Substitutions in a nanobody against a Ner family transcriptional regulator

The target, a Ner family transcriptional regulator from Hyphomicrobiales: MARKRWDRFTIKAEVHRRKSTLTKIATDAKLDPSACRSALIRRHFAGEKALAAFLGLEPADLWPDRYETPSSGTQDSACRTGATSQNVHGRPDMGAAA

The starting nanobody (VHH): QVQLQESGGGLVQAGGSLRLSCAASGNTSNIKVMGWYRQAPGKEREFVASISIYGYATYADSVKGRFTISRDNAKNTVYLQMNSLKPEDTAVYYCAVIRLLSPGSGEYDQYWGQGTQVTVSS

Folding the sequences together gives this model.
């Protein structure tokens, strides 16, 4: 048994073990081909959802920091994605793919 | 620690069927994904199928339409129904499990069974 942490390397390893690619997962979900690669770097909800579903997990399982339940009233969210702790106050200009 | 025990393998003629089972025991809390891989002599281990705790299944292209994965969450058991078997399906079949260690940790363990032989004769 080896304890592991979900990060871009372990997620990619699981994708390759299942004989797929980040690009194929994105295109099978009818997303931009880069959506799942973008999800590995920064918040990208559609890519996160597609990648997690492929792996049989939820997005919060792979990226718990992106899906914490912060104190209520965080803004955020404001229509963009609500980064929970990225910038103190500032727009999370990377709330979506790059 | 999770222990995995496969069963149901054997020898079968082409066109036949087998049903594999894999029971998980030990620390079975937070088992999220259960699945099957196989390894034929001289080849790398390859993915066959996986199923989420909600029953959402994924299959390798080579087995779609012939194999069906299912799970019984109360028994921590995953099954693989293999129909229309071909000689190319001959392999050792391994059960695999992904378990999340705790909520919000981002950590997981991956466990493998010892394997069960499936031999499909022509």
């Amino acid at each position: 048994m080896a304890r592991k942490r979900w990060d871009r390397f372990t997620i990619k390893a699981e994708v390759h073990r299942r004989k797929s690619t980040l690009t194929k997962i994105a295109t099978d979900a009818k997303l931009d081909p880069s959506a799942c690669r973008s999800a590995l770097i920064r918040r990208h909800f559609a890519g996160e959802k597609a990648l997690a579903a492929f792996l049989g997990l939820e997005p919060a399982d792979l990226w718990p920091d992106r899906y914490e339940t912060p104190s209520s009233g965080t803004q955020d969210s404001a229509c963009r994605t609500g980064a929970t702790s990225q910038n103190v106050h500032g727009r999370p200009d990377m709330g979506a793919a790059a | 620690q999770v222990q995995l025990q496969e069963s149901g393998g054997g020898l079968v003629q082409a066109g036949g069927s087998l049903r594999l089972s894999c029971a998980a025991s030990g620390n079975t809390s937070n088992i999220k994904v259960m699945g099957w891989y196989r390894q034929a002599p001289g080849k790398e281990r390859e993915f066959v199928a996986s199923i989420s705790i909600y029953g959402y299944a994924t299959y390798a292209d080579s087995v779609k339409g012939r194999f069906t994965i299912s799970r019984d969450n109360a028994k921590n058991t995953v099954y693989l129904q293999m129909n229309s078997l071909k000689p190319e399906d001959t392999a050792v079949y391994y059960c695999a499990v992904i378990r999340l260690l705790s909520p919000g940790s981002g950590e997981y363990d991956q466990y493998w069974g010892q394997g069960t032989q499936v031999t499909v004769s022509s």

Both chains are numbered sequentially, without antibody numbering. The site spans the target's basic N-terminal loop (M1 to W6), a helical face bearing T10, E14, R17 and R18, and a patch around G56, L57 and D61. The nanobody's CDR3 runs along the N-terminal loop, its CDR1 and CDR2 reach the G56 patch, and its framework meets the helix arginines. All structures and effects described here come from computational prediction and may not reflect real binding.

Each variant is built on the current lead, the best design so far, and compared with it. The starting nanobody is the first lead.

The L100Y/E107L variant's predicted affinity is far lower than the lead's. In the lead, CDR3 residue L100 rests against target D61, and E107 forms a salt bridge with target R5. Leucine cannot make that bridge and tyrosine needs more room, but the variant has no reliable pose to show which matters.

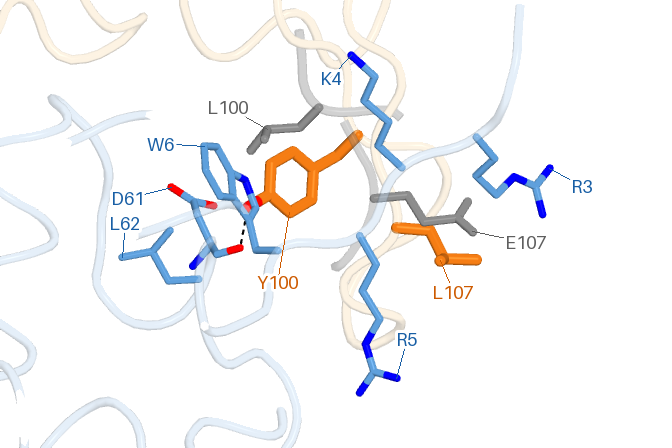
L100Y/E107L near target R3, R5 and D61, with old side chains gray, new ones orange and target residues blue. Dashes in these pictures mark polar contacts in a single prediction; the text counts only contacts that most of the models share.

When V33A/Q110L is introduced, predicted binding is greatly weakened. V33 in CDR1 touches target G56 and L57, while Q110 in CDR3 hydrogen-bonds to target E14 and R17. No dependable pose emerges, and either the smaller side chain at 33 or the loss of polarity at 110 could be responsible.

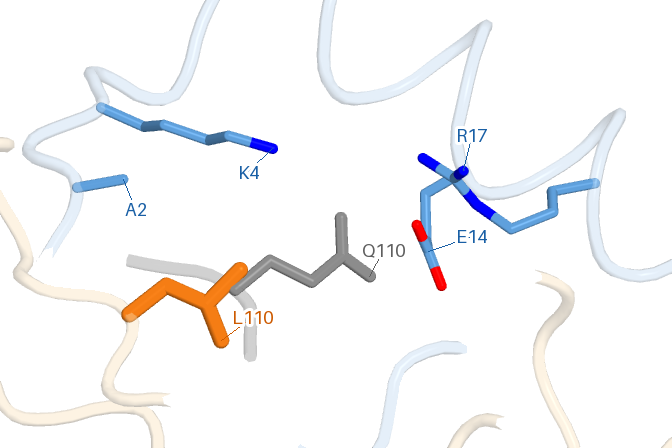
Q110L near target E14 and R17.

After S50K, the binder is expected to show a large loss in affinity. S50 in CDR2 hydrogen-bonds to target R18. The variant cannot be placed with confidence, plausibly because lysine brings a long, positive side chain up to an arginine.

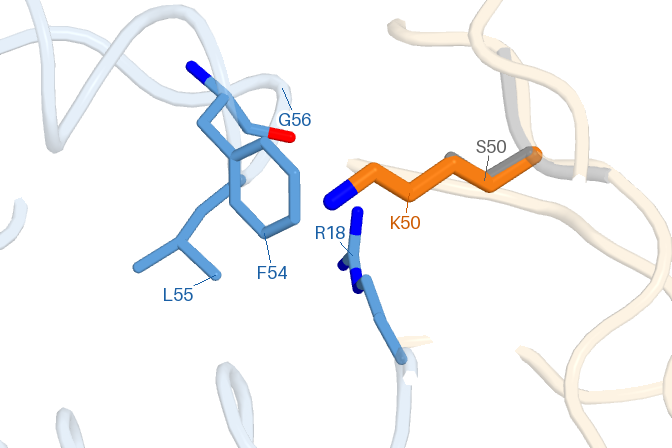
S50K, laid onto the lead's pose, near target R18, F54 and L55.

The G106D variant's modelled affinity is lower. The aspartate keeps this CDR3 position's backbone hydrogen bond with target W6, touches target P64 and adds a salt bridge to target R5. However, binder S105 loses its backbone bond to R5, and Q110 its bond to target E14. A side chain here may unsettle the loop.

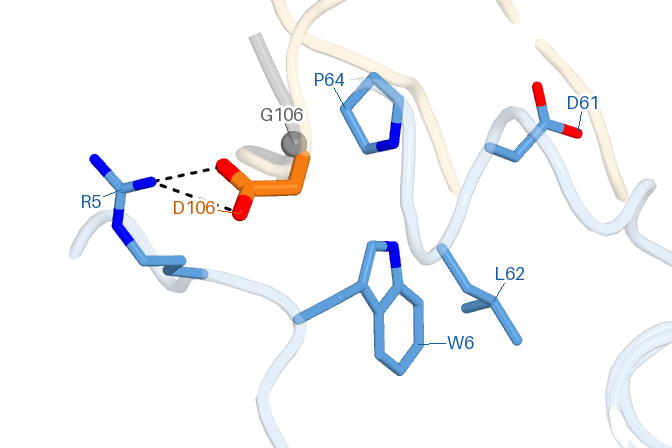
G106D near target R5, W6 and P64.

With K32R/S52Q, predicted binding is much weaker. K32 in CDR1 touches target L57 and pairs with target D61, and S52 in CDR2 sits against target G56. Arginine preserves the charge, but both replacements are bulkier. Crowding is possible, though the pose is too uncertain to tell.

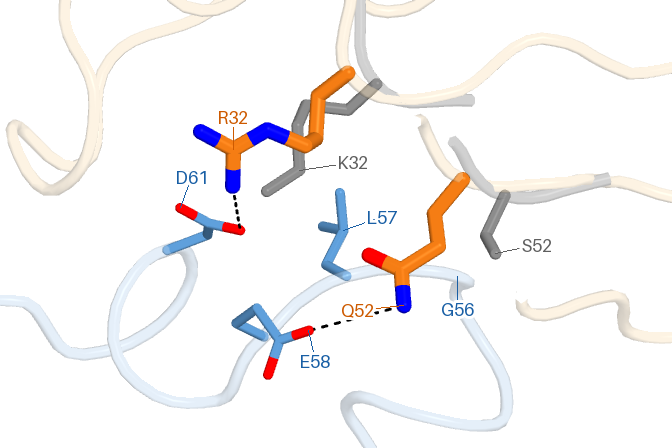
K32R/S52Q near target G56, L57 and D61.

After G104E, a steep drop in affinity is expected. G104 in CDR3 only grazes target P64, and the variant finds no reliable pose. One possibility is that the added negative charge is repelled by the target's nearby D61.

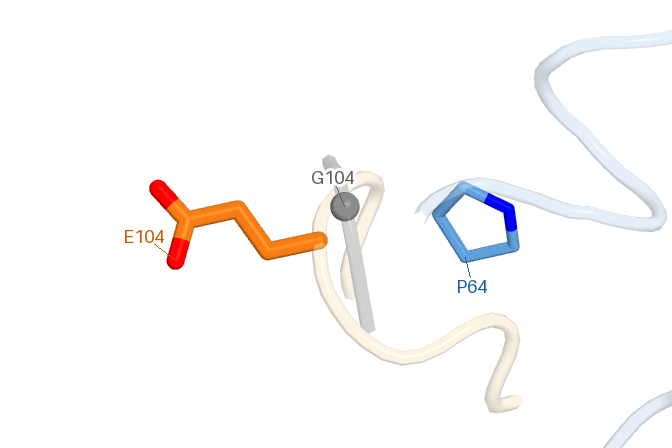
G104E near target P64.

The E107Y/D109Y variant's predicted affinity is higher. Y107 gives up the salt bridge but still lies against target R3 and R5, and Y109 extends its position's reach from target M1 to A2 and R3. Aromatic rings can stack on arginines, which may offset the accompanying loss of binder L101's contact with R3 and the hydrogen bonds from S105 to R5 and Q110 to E14. The pair is carried into the new lead.

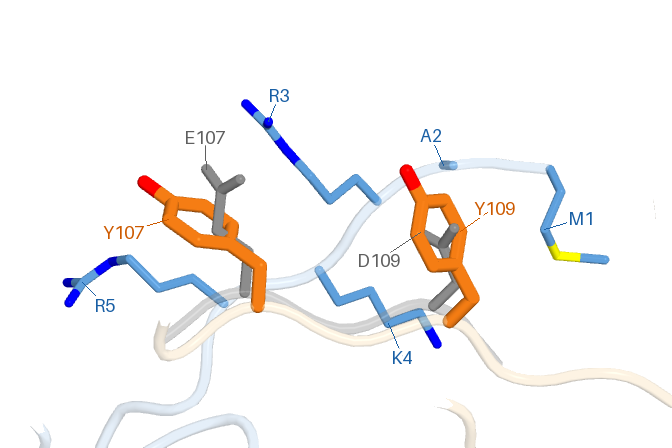
E107Y/D109Y near target M1, A2, R3 and R5.

When K32A/Q110Y is introduced, modelled binding improves. A32 forfeits the salt bridge to target D61 and only brushes target G56 and L57. Q110 had been left with faint contacts, whereas Y110 lies against target E14 and R17 and hydrogen-bonds to E14. That is a plausible source of the gain, although neither substitution is tested alone. Both join the lead.

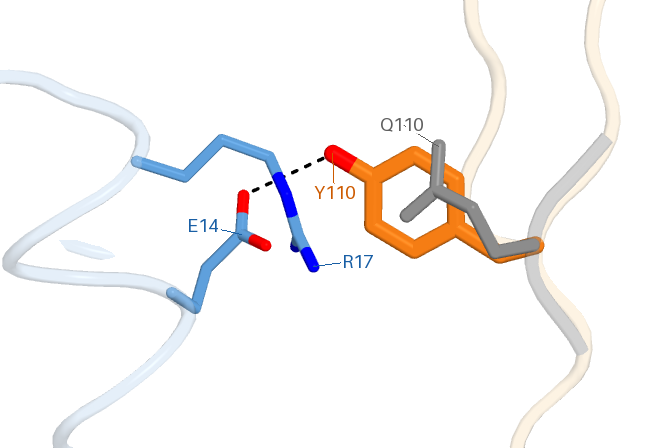
Q110Y near target E14 and R17.

After Y107G, the binder is expected to lose affinity. Glycine removes the ring from target R3 and R5 and scarcely reaches K4 and R5. Binder Y54 gains a contact with target E58, and S105 recovers its bond to R5, but these apparently do not make up for the ring.

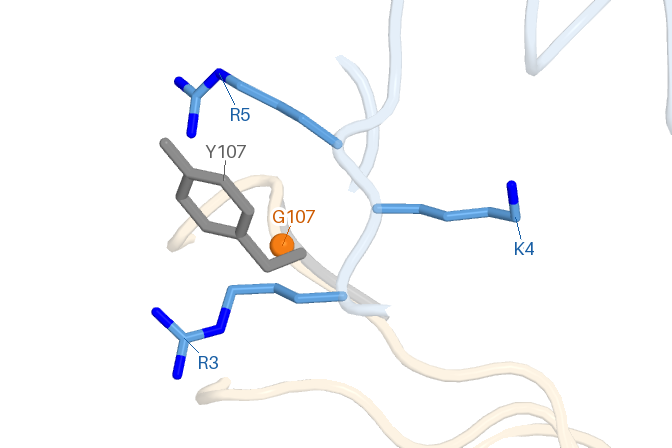
Y107G near target R3, K4 and R5.

The G106W variant's predicted affinity is far lower. Tryptophan keeps the backbone bond with target W6 and touches R5, P64 and D65, but binder G104 loses the backbone hydrogen bond it now makes to target D61. As with aspartate, new contacts cost a neighboring bond, suggesting that the loop fits best with glycine here.

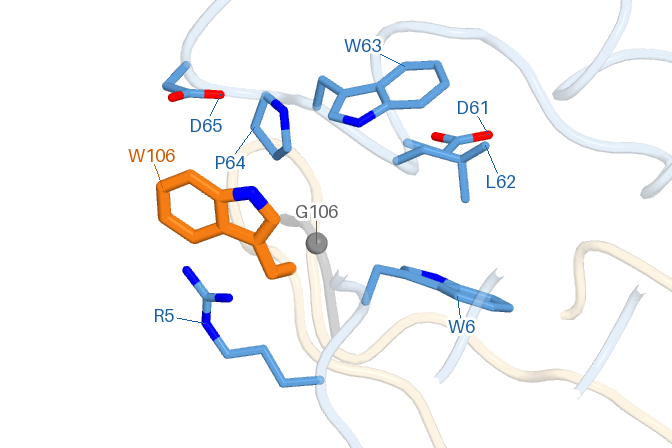
G106W near target R5, W6, P64 and D65.

When S52N/Y107K is introduced, predicted binding falls sharply, and no trustworthy pose remains. Lysine replaces the ring beside target R3 and R5 with a like charge, while asparagine enlarges the side chain against target G56. Either could contribute.

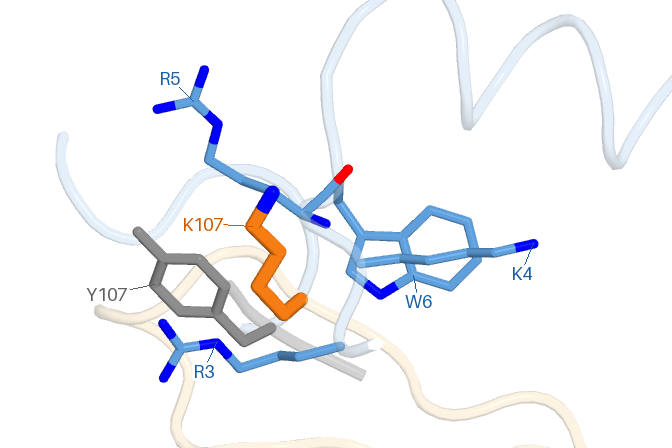
Y107K, laid onto the lead's pose, near target R3, K4 and R5.

After Y56T, the binder is expected to gain affinity. Neither tyrosine nor threonine at this CDR2 position makes steady contact with the target, so the contacts do not explain the result. The variant becomes the current lead.

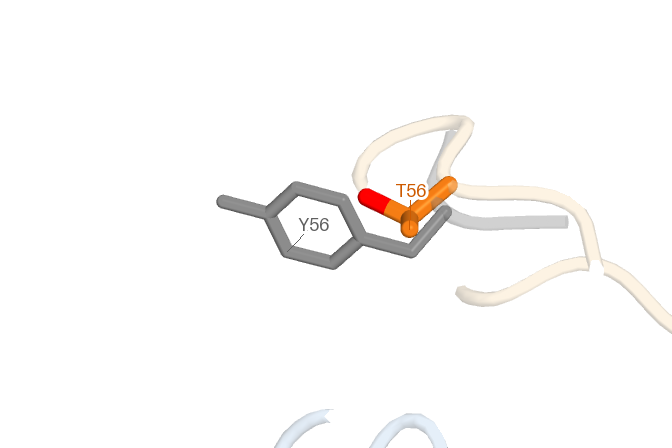
Y56T, with no target residue close enough to be drawn.

The S52Y variant's modelled affinity is lower. Tyrosine touches target G56 as serine did, but binder S50 loses its hydrogen bond to target R18. The ring may displace CDR2, which would fit the poor showing of the paired variants that also enlarge position 52.

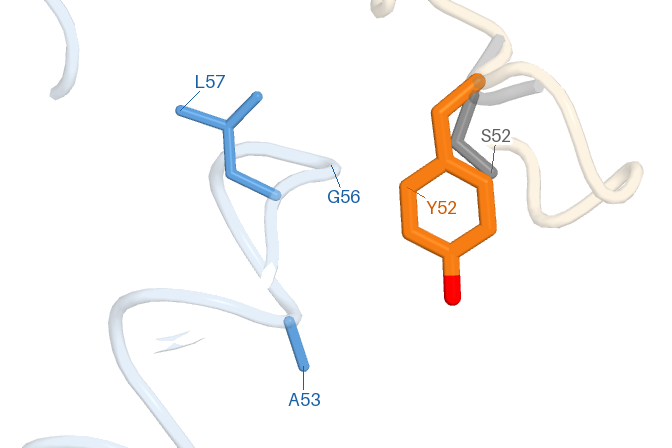
S52Y near target A53, G56 and L57.

With Y108I, predicted binding is severely weakened. Y108 in CDR3 lies across target K4, R5 and W6 and makes a backbone hydrogen bond with K4. The variant has no convincing pose, suggesting that a branched aliphatic side chain cannot stand in for the flat ring.

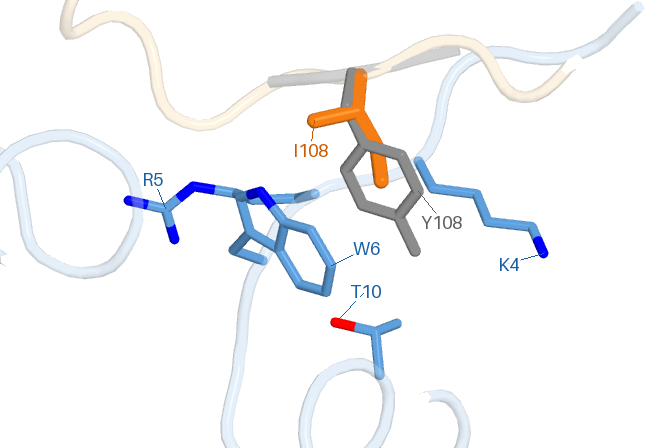
Y108I near target K4, R5, W6 and T10.

After Y108V, a large loss in affinity is expected, again without a reliable pose. Valine is branched like isoleucine and smaller still, so it probably covers too little of the target's K4 to W6 stretch.

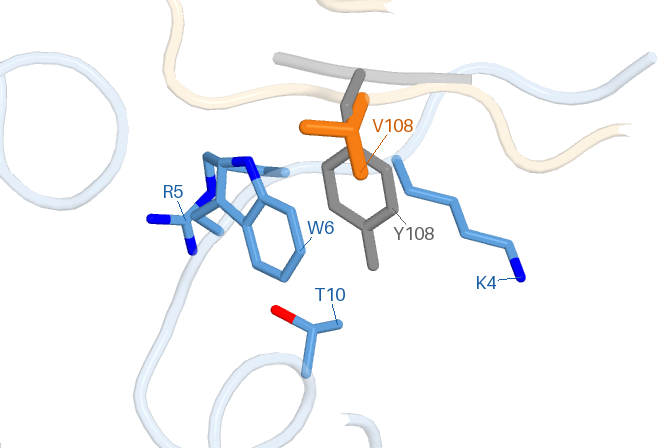
Y108V, laid onto the lead's pose, near target K4, R5, W6 and T10.

The Y108F variant's predicted affinity is about the same as the lead's. Phenylalanine keeps the backbone bond and the contacts with target K4, R5 and W6, and also touches T10. The ring thus appears to matter and the hydroxyl does not. The lead keeps Y108.

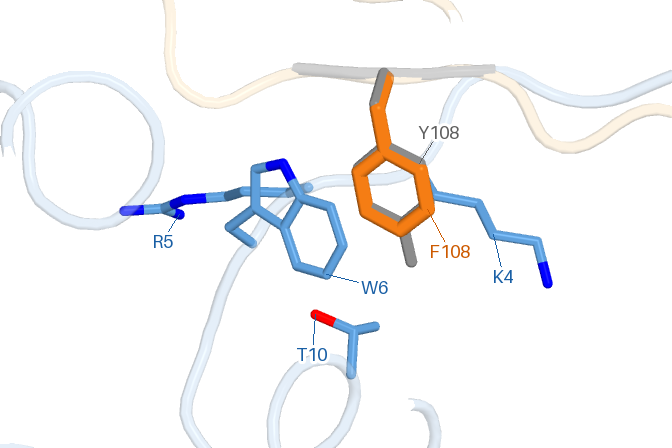
Y108F near target K4, R5, W6 and T10.

When Y107E/Y109M is introduced, modelled binding is weakened. E107 forms salt bridges with target R3 and R5, while M109 touches target M1 and R3 but misses A2. The effects cannot be separated, but charge pairing at this exposed loop seemingly does not repay the loss of both rings.

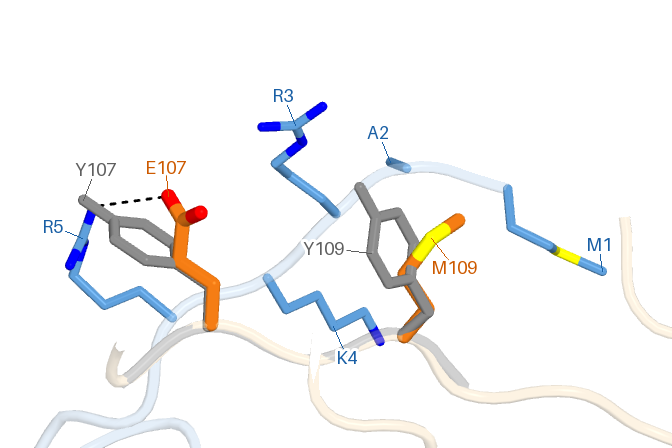
Y107E/Y109M near target M1, A2, R3 and R5.

After V33T/Y109K, the binder is expected to lose much of its affinity. T33 trades valine's nonpolar contacts for hydrogen bonds to the backbone of target L55 and G56. K109 leaves target M1 and puts a positive charge beside R3, which may be unfavorable. Binder Y110 also loses contact with target R17, and Y111 with M1. Neither substitution can be singled out.

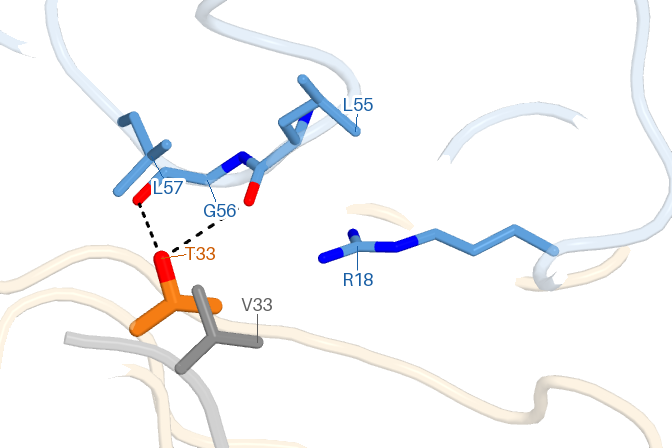
V33T near target L55, G56 and L57.

The G104Y variant's predicted affinity is essentially unchanged. Tyrosine keeps the backbone bond to target D61 and adds contacts with E58, A60 and D61, to no evident benefit. Since a large ring fits, the earlier loss with glutamate may reflect charge more than size, although the lead has changed since. G104 is retained.

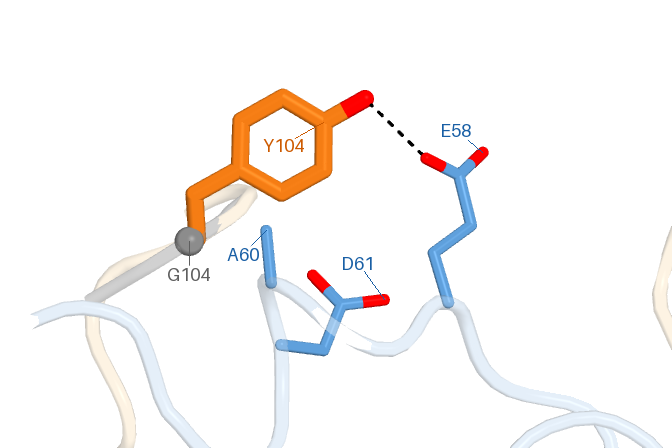
G104Y near target E58, A60 and D61.

The best design overall carries K32A/Y56T/E107Y/D109Y/Q110Y. It has a confidently modelled interface and is predicted to bind far better than the starting nanobody.

Its sequence: QVQLQESGGGLVQAGGSLRLSCAASGNTSNIAVMGWYRQAPGKEREFVASISIYGTATYADSVKGRFTISRDNAKNTVYLQMNSLKPEDTAVYYCAVIRLLSPGSGYYYYYWGQGTQVTVSS

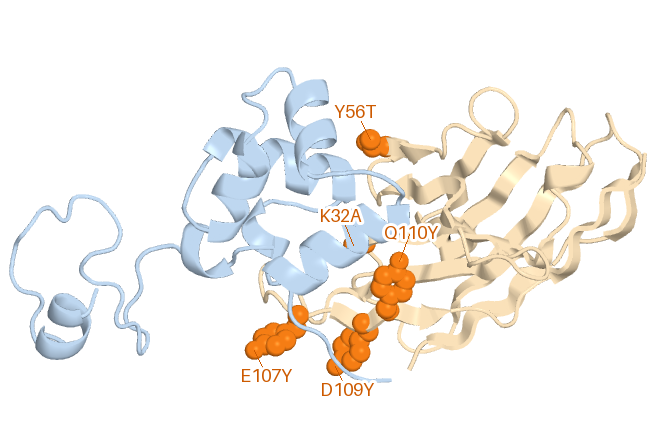
The final complex, with the target pale blue, the binder pale orange and the side chains that differ from the start as orange spheres.

Against this target, the predictions favor an aromatic CDR3 laid along the N-terminal loop and held by backbone hydrogen bonds from binder 106 and 108 to target W6 and K4. Position 108 needs a ring, either tyrosine or phenylalanine. Tyrosines at 107 and 109 cover target M1 to R5 and together outperform acidic residues, despite the target's positive charge. Tyrosine at 110 suits target E14 and R17.

Elsewhere, the predictions favor small side chains: glycine at binder 106, serine at 50 facing target R18, and serine at 52 against target G56. V33 is best kept, though it was only changed in pairs, and the salt bridge from position 32 is dispensable alongside Y110. Threonine is preferred to tyrosine at 56, for unclear reasons. Framework residues Y37, F47 and W112 support the interface at target R17 and R18, and E46 pairs with target K19, but none was varied. The changes to avoid are lysine facing the target's arginines, glutamate at 104, branched aliphatic residues at 108, and added bulk at 52 or 106, where it comes at the cost of existing hydrogen bonds.